# Substitutions in a minibinder against a PadR family regulator

The target was a PadR family transcriptional regulator from Rummeliibacillus.

Target sequence: MSKHLNRKQSRHLPAFILLFLRKQKLYGSQILEIFQTIKPKSMQVDGGGIYRVLRELEEEGFVSSEWITEGEGRPKRIYEINESGLQELDKWYEDILGRKQMLDYFIEKYEEGQKGDGNE

Starting binder sequence: DDERFERRLDEILDEDEEKAEELGRRLAALLASIEFDDSVLRNFFRQLLERAGEEPKEVAEDLVFFIIDDGLADEVYREALRIIEEVA

Folding the sequences together gives this model.
Amino acid sequence: MSKHLNRKQSRHLPAFILLFLRKQKLYGSQILEIFQTIKPKSMQVDGGGIYRVLRELEEEGFVSSEWITEGEGRPKRIYEINESGLQELDKWYEDILGRKQMLDYFIEKYEEGQKGDGNE
Amino acid sequence: DDERFERRLDEILDEDEEKAEELGRRLAALLASIEFDDSVLRNFFRQLLERAGEEPKEVAEDLVFFIIDDGLADEVYREALRIIEEVA
Repeated sequence: MSKHLNRKQSRHLPAFILLFLRKQKLYGSQILEIFQTIKPKSMQVDGGGIYRVLRELEEEGFVSSEWITEGEGRPKRIYEINESGLQELDKWYEDILGRKQMLDYFIEKYEEGQKGDGNE
Repeated sequence: DDERFERRLDEILDEDEEKAEELGRRLAALLASIEFDDSVLRNFFRQLLERAGEEPKEVAEDLVFFIIDDGLADEVYREALRIIEEVA
């Protein structure tokens, strides 16, 4: 996995994209909108790489796309997860679950150090 | 047609860092000059512009893929393609 995916929580951008596509086919702009709705302001994850990650997921065989014309504008490219992508999403889920357990442990220990009714 | 442009773009972005930086700057300037009503797009472009100094190649890729995928007005799309051709 590339160093880029690990540094700015962009590490999980592929997982979230696959998760959103599991529910329905989506245009890149719809995925971008979803990210802006759910992203906490303190996170360093942005949607700037969504279109590049969609191309990478398609190149790796996890999603497919087609062109849709819905009026007078240029066609738009809509994405759909496939069976291989669903299996990849399951792997991401297991990885994320393990990371959540690590983070929960860290937070618990930090909060133990902050309690004001300790022995002193 | 769009596939041919994608391949040509990959060649520029992978093989010529100076051209990739020029492309990113010119495409960002084009998109920044357009008044979008959509706050989602304005935030997207703001985020890309913030990265352009550190990741010009990646920003160029992000912008190009957005331009291809998202069905911009024909005039904007045509101008973006003209910029790509000039930088190449």

All structures and binding effects described here were computed, and none was measured experimentally.

## Trial 1: Val40 to Ala, Phe66 to Met

Once binder Val40 was changed to Ala and Phe66 to Met, the predicted interaction weakened sharply, and the starting design remained the template. Val40, in helix 3, had packed against target Leu32, Glu33 and Gln36, and Phe66, in helix 4, against target Tyr51. Both replacements were smaller but still nonpolar. The variant had no reliable pose, so the cause was unclear.

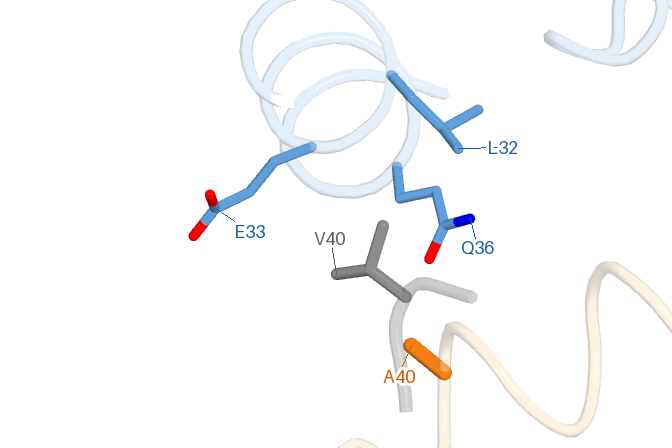
Val40 to Ala overlaid on the earlier pose, with the old side chain gray, the new one orange and target Leu32, Glu33 and Gln36 blue. Here and below, any dashes link polar atoms that lie close in one sampled model; the text counts only contacts that most of the models share.

## Trial 2: Asp2 to Glu, Glu55 to Asp, Phe66 to Met

Relative to the template, Asp2 to Glu, Glu55 to Asp and Phe66 to Met were predicted to strongly disfavor complex formation. Asp2, in helix 1, had formed a salt bridge with target Arg74, and loop residue Glu55 had grazed target Lys8. Both acids kept their charge, and no dependable complex emerged to explain the decline.

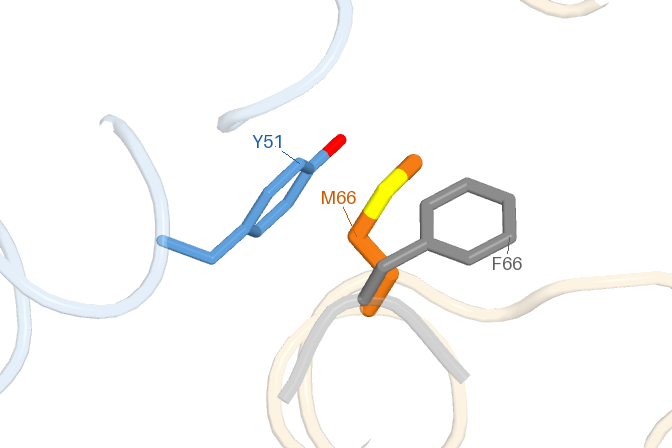
Phe66 to Met overlaid on the earlier pose, beside target Tyr51.

## Trial 3: Asp69 to Glu, Tyr77 to Trp

Asp69 to Glu with Tyr77 to Trp gave a far worse prediction than the template, with no credible pose. Asp69, in helix 4, had packed on target Tyr51 and Arg77, paired with Arg55, and hydrogen-bonded to Tyr79 and the Arg77 backbone. Tyr77, in helix 5, had rested on target Arg74. A longer acid may have misaligned this network, although the larger ring could also have contributed.

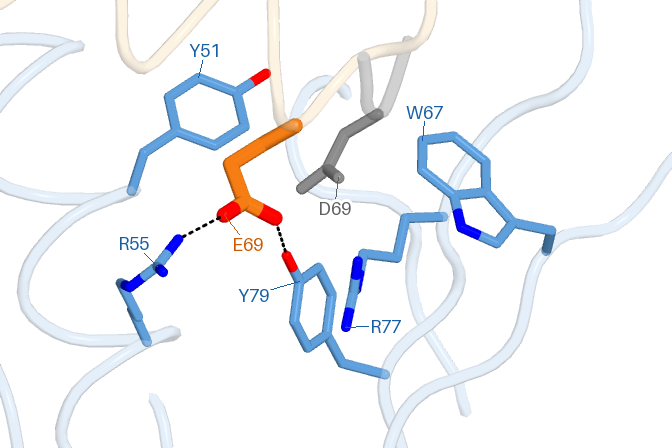
Asp69 to Glu among target Tyr51, Arg55, Arg77 and Tyr79.

## Trial 4: Asp62 to His, Asp69 to Ile

The variant carrying Asp62 to His and Asp69 to Ile showed a large loss in predicted affinity and could not be placed reliably. These helix 4 aspartates had formed salt bridges with target Arg52 and Arg55, respectively. Neither replacement offered a negative charge to these arginines, a plausible reason for the loss.

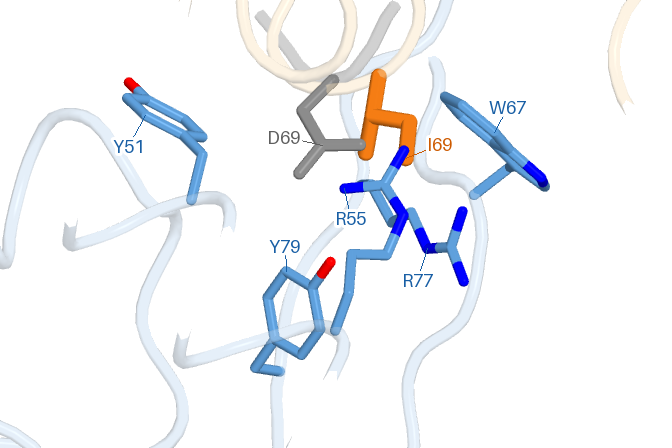
Asp69 to Ile overlaid on the earlier pose, near target Tyr51, Arg55, Arg77 and Tyr79.

## Trial 5: Leu41 to Trp, Phe65 to Gln

Against the target, the form with Leu41 to Trp and Phe65 to Gln was predicted to perform far worse than the template, and its pose was uncertain. Leu41, in helix 3, had only brushed target Leu32, whereas Phe65, in helix 4, had packed against target Tyr51, Arg52 and Arg55. Aromatic rings suit tyrosine and arginine neighbors, so losing this one may have mattered, as may the bulk of Trp41.

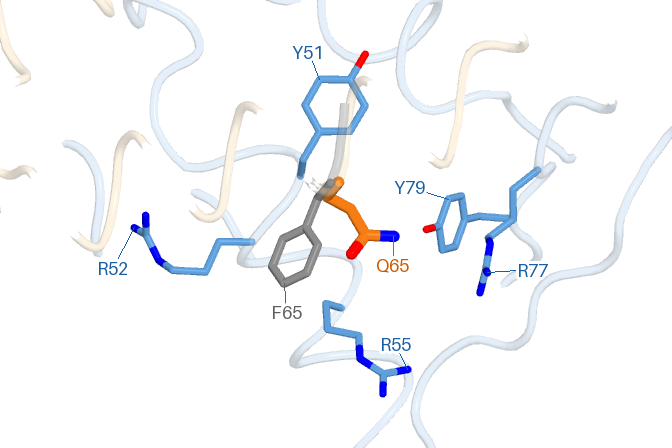
Phe65 to Gln beside target Tyr51, Arg52 and Arg55.

## Trial 6: Glu6 to Lys, Gln47 to Leu, Glu55 to Gln

With Glu6 to Lys, Gln47 to Leu and Glu55 to Gln introduced, the modelled interaction weakened greatly and no clear pose remained. Glu6, in helix 1, had formed a salt bridge with target Arg55, which a lysine would be expected to repel. Gln47, in helix 3, had lightly touched target Asp46 and Gly47, and Glu55 target Lys8. The individual effects could not be separated.

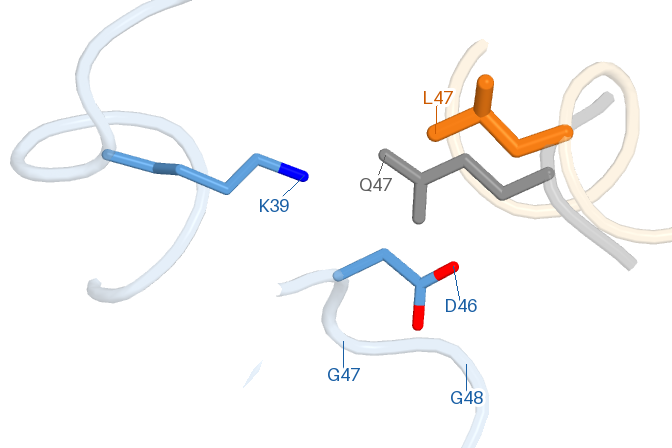
Gln47 to Leu overlaid on the earlier pose, near target Lys39, Asp46 and Gly47.

## Trial 7: Phe44 to Gln, Phe65 to Leu

Compared with the template, Phe44 to Gln and Phe65 to Leu appeared to strongly disfavor the modelled complex, leaving its arrangement unresolved. Phe44, in helix 3, had covered target Leu32, Gly47, Gly48 and Tyr51. Both rings had packed on target Tyr51, and their removal probably stripped away much of the nonpolar contact.

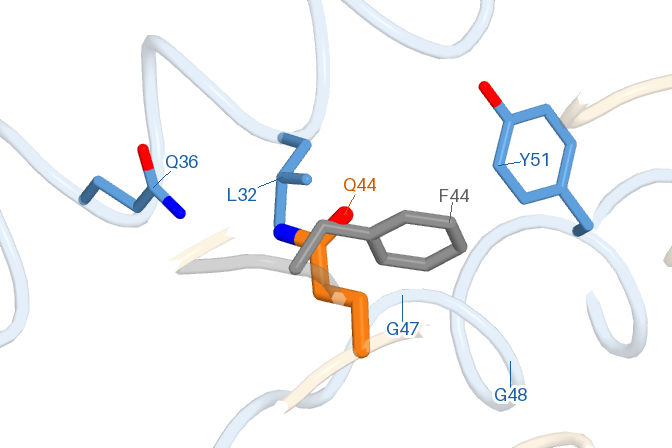
Phe44 to Gln near target Leu32, Gly47, Gly48 and Tyr51.

## Trial 8: Asp70 to Glu, Ala73 to Ser

Asp70 to Glu with Ala73 to Ser gave a far better prediction than the template and replaced it. Both lay in the loop after helix 4. Asp70 had packed on and hydrogen-bonded to target Tyr51. Glu70 kept these contacts, added packing and hydrogen bonds with target Ser29, including its backbone, and formed a salt bridge with target Lys76.

Ser73 grazed target Arg74, where alanine had made no steady contact, and binder Leu72 gained a backbone hydrogen bond to that arginine. The longer reach of glutamate was a plausible explanation, although neither substitution was tested alone.

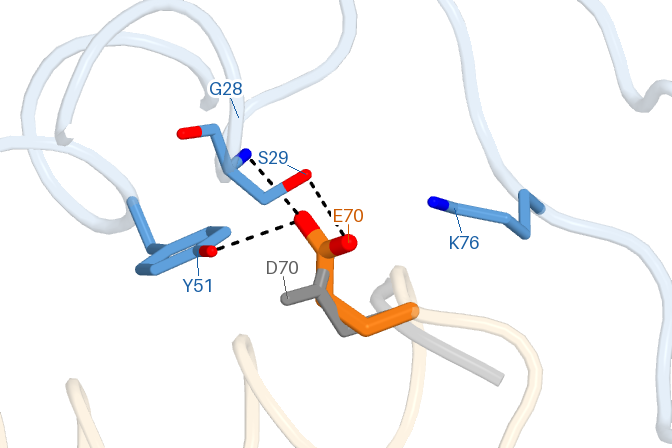
Asp70 to Glu with target Ser29, Tyr51 and Lys76.

## Trial 9: Gln47 to Leu, Phe66 to Val, Glu70 to Gln

The variant combining Gln47 to Leu, Phe66 to Val and Glu70 to Gln suffered a large loss in computed affinity, with no trustworthy pose. In the template, Gln47 had packed on target Asp46 and Phe66 on target Tyr51. Valine may have been too short to reach the tyrosine, and neutral Gln70 could not preserve the salt bridge with target Lys76.

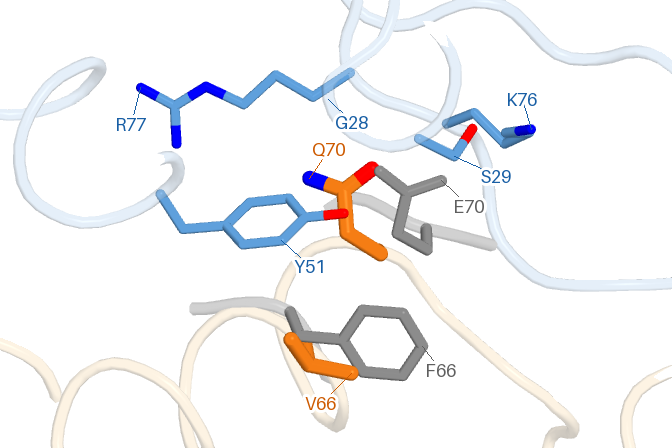
Glu70 to Gln and Phe66 to Val overlaid on the earlier pose, near target Ser29, Tyr51 and Lys76.

## Trial 10: Val40 to Ala, Phe66 to Met, Asp74 to Glu

The form with Val40 to Ala, Phe66 to Met and Asp74 to Glu was predicted to perform better than the template and was carried forward. Ala40 kept the packing on target Leu32 and Glu33 and the backbone hydrogen bond to Gln36, but no longer packed on Gln36. Met66 still lay against target Tyr51. In helix 5, Glu74 retained the aspartate's salt bridge with target Arg74 and added packing.

Elsewhere, binder Leu41 gained packing on target Ser29 and Glu61 a salt bridge with target Arg52, while Asp62 lost its packing on that arginine and Leu72 its backbone bond. Ala40 and Met66 had fared badly together in trial 1, so their effect apparently depended on context, perhaps on Glu70, Ser73 or Glu74.

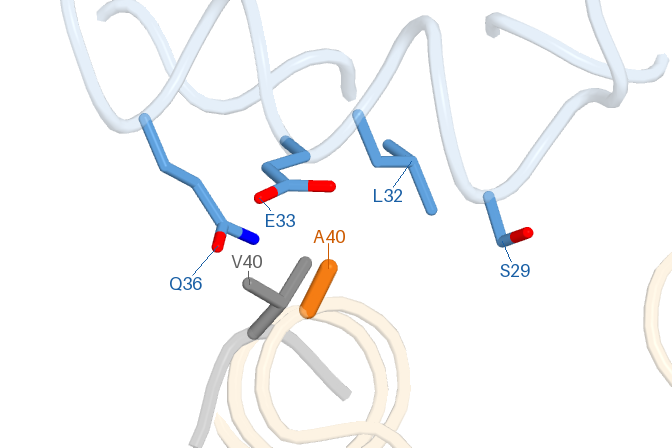
Val40 to Ala beside target Leu32, Glu33 and Gln36.

## Trial 11: Gln47 to Glu, Met66 to Phe

Once Gln47 to Glu and Met66 to Phe were introduced, the predicted interaction weakened. Glu47 turned a glancing contact with target Lys39 into a salt bridge, and Phe66 packed on target Tyr51 as methionine had. Despite other new contacts, binder Ala40 lost its hydrogen bond to target Gln36, and Leu41 and Glu6 their packing on target Ser29 and Arg55. These losses may have outweighed the gains.

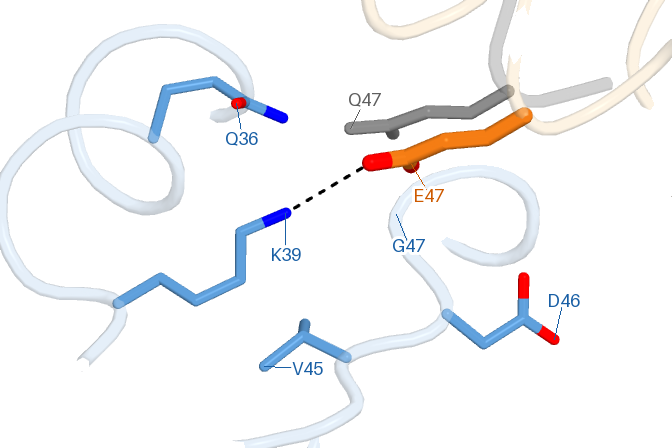
Gln47 to Glu near target Lys39 and Asp46.

## Trial 12: Asp62 to Ile, Gly71 to Tyr

Relative to the template, Asp62 to Ile and Gly71 to Tyr were predicted to strongly disfavor association, and no convincing pose was found. Isoleucine could replace neither the salt bridge from Asp62 to target Arg52 nor its hydrogen bond to the target Gly49 backbone. Gly71 had skimmed target Arg74, Pro75 and Lys76, where a tyrosine may have crowded the binder loop.

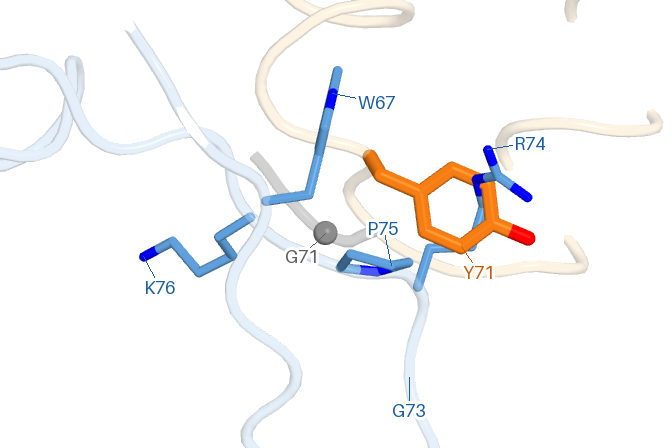
Gly71 to Tyr overlaid on the earlier pose, near target Arg74, Pro75 and Lys76.

## Trial 13: Ala40 to Asn, Phe65 to Ile

Ala40 to Asn with Phe65 to Ile yielded a far worse prediction than the template and an unreliable pose. Asparagine put a polar group where alanine had packed on target Leu32 and Glu33. Isoleucine, though hydrophobic, lacked the flat ring that had lain against target Tyr51, Arg52 and Arg55, which suggested that shape mattered there.

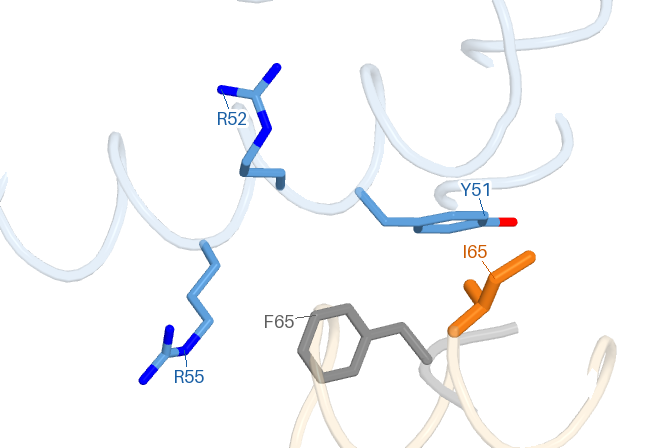
Phe65 to Ile beside target Tyr51, Arg52 and Arg55.

## Trial 14: Ser39 to Asn, Asp62 to Arg, Ile68 to Leu

The variant with Ser39 to Asn, Asp62 to Arg and Ile68 to Leu lost predicted affinity. Asn39, in helix 3, grazed target Gln36 as serine had. Arg62 packed on target Gly48, as binder Phe44 now did, but gave up the bonds to target Gly49 and Arg52. In helix 4, Leu68 only brushed target Arg55 and Trp67, whereas isoleucine had packed on Trp67. Both the charge reversal and the looser packing may have contributed.

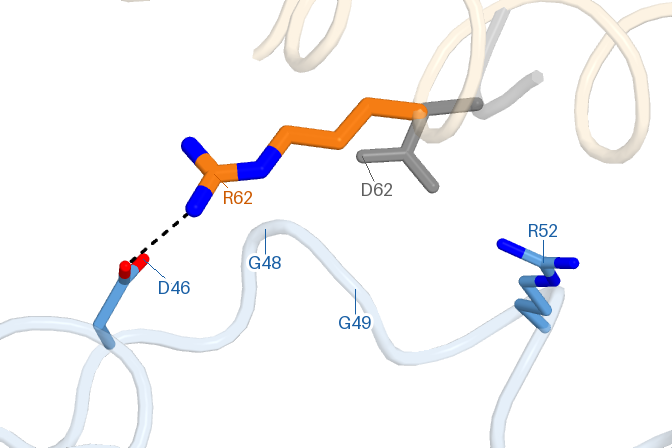
Asp62 to Arg near target Gly48, Gly49 and Arg52.

## Trial 15: Phe44 to Leu, Glu58 to Ala, Met66 to Tyr

Against the target, the form with Phe44 to Leu, Glu58 to Ala and Met66 to Tyr was predicted to fare far worse than the template, without a settled pose. Phe44 had packed on target Leu32 and Tyr51, Glu58 (helix 4) on target Arg52, and Met66 on target Tyr51. Two smaller side chains and one bulkier one probably disturbed this fit.

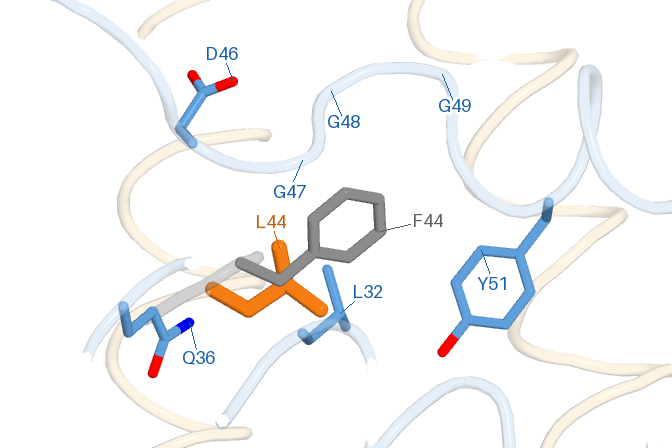
Phe44 to Leu overlaid on the earlier pose, near target Leu32, Gly48 and Tyr51.

## Trial 16: Gln47 to Arg, Glu61 to Trp

After Gln47 to Arg and Glu61 to Trp were introduced, the computed interaction weakened sharply and the pose became uncertain. Glu61, in helix 4, had packed on target Arg52 and formed a salt bridge that tryptophan could not supply. Arg47 may also have repelled target Lys39, which glutamine had lightly touched.

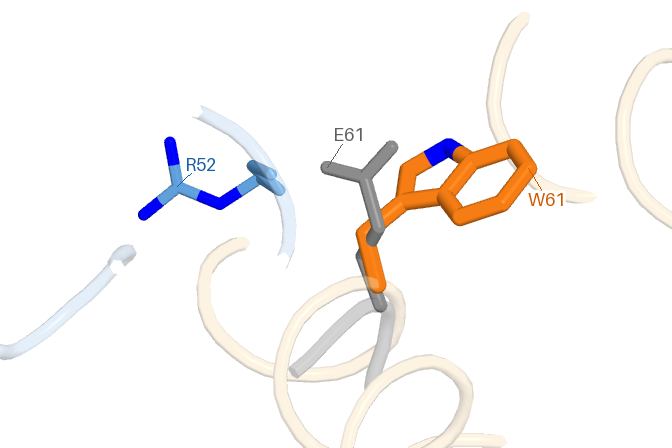
Glu61 to Trp overlaid on the earlier pose, beside target Arg52.

## Trial 17: Gly24 to Tyr, Leu72 to Ile

Relative to the template, Gly24 to Tyr and Leu72 to Ile were predicted to favor complex formation, and both were retained. Position 24, in helix 2, made no steady target contact before or after, and Ile72 lost the leucine's faint contact with target Arg74. Binder Asn43 gained packing on target Gln36, while Asp69 lost its hydrogen bond to target Tyr79. The contacts did not clearly explain the improvement.

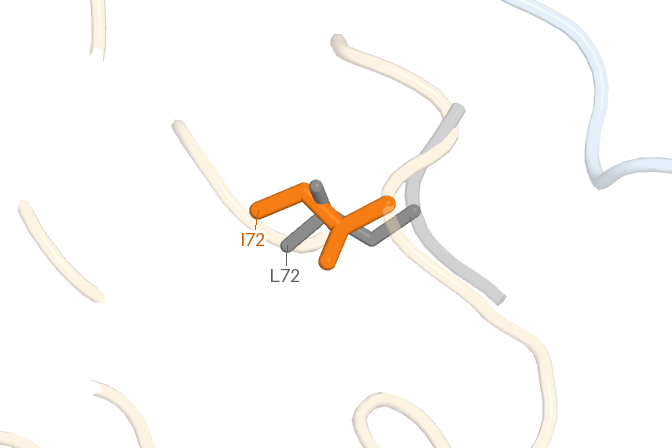
Leu72 to Ile, with no target residue close enough to be drawn.

## Trial 18: Leu41 to His, Ile68 to Asn

Leu41 to His with Ile68 to Asn produced a far worse prediction than the template. His41 kept the packing on target Ser29 and added target Leu32, while Asn68, like isoleucine, skimmed target Arg55, Trp67 and Pro75. Binder Glu58 gained packing on target Arg52, but Glu6 lost packing on target Arg55 and Ala40 its bond to target Gln36. These modest shifts did not account for so large a decline.

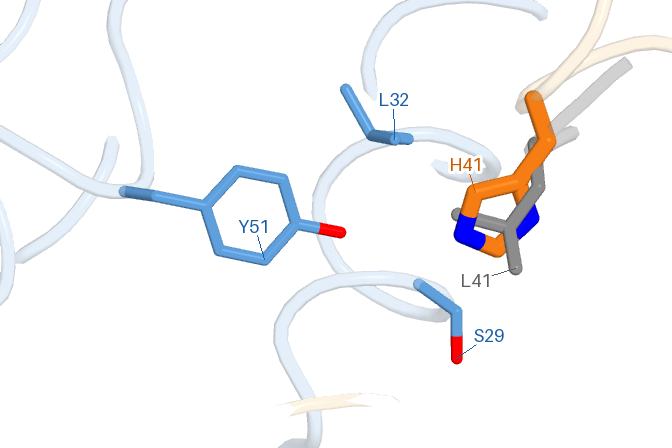
Leu41 to His near target Ser29, Leu32 and Tyr51.

## Final design

The best design came from trial 17. It was predicted to bind far better than the starting design, with a confidently modelled interface, and carried Gly24 to Tyr, Val40 to Ala, Phe66 to Met, Asp70 to Glu, Leu72 to Ile, Ala73 to Ser and Asp74 to Glu.

Final binder sequence: DDERFERRLDEILDEDEEKAEELYRRLAALLASIEFDDSALRNFFRQLLERAGEEPKEVAEDLVFMIIDEGISEEVYREALRIIEEVA

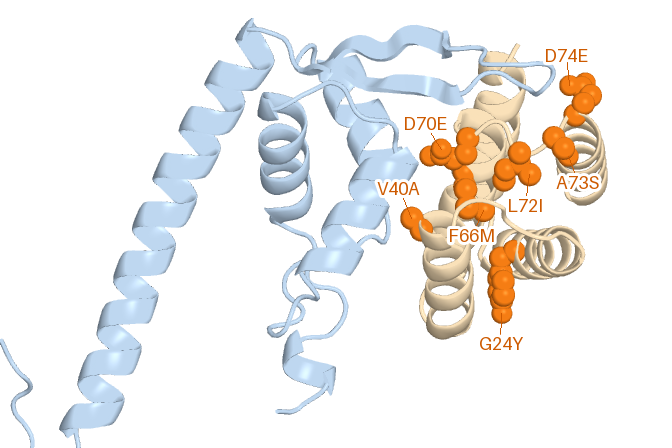
The final complex, with the target pale blue, the binder pale orange and the substituted side chains as orange spheres.

## What the predictions favored

The predictions favored nonpolar packing around target Tyr51, from binder Phe44, Phe65 and Met66. Beside it, binder Ala40 and Leu41 lay on target Leu32 and Ser29, and Asn43 hydrogen-bonded to target Gln36. Acidic binder residues met the surrounding positive charges: Glu61 paired with target Arg52, Glu6 and Asp69 with target Arg55, Asp69 also with target Arg77, and Glu74 with target Arg74. Binder Asp62 bonded to the target Gly49 backbone. Position 70 appeared to suit glutamate, which reached target Ser29, Tyr51 and Lys76.

Because substitutions were always combined, the advice for any one position remained an inference. The predictions argued against removing the rings at binder positions 44 and 65, even for aliphatic side chains, and against lengthening Asp69. They also disfavored polar residues at 40, histidine or tryptophan at 41, and neutralizing or reversing the acids at 6, 61, 62, 69 and 70.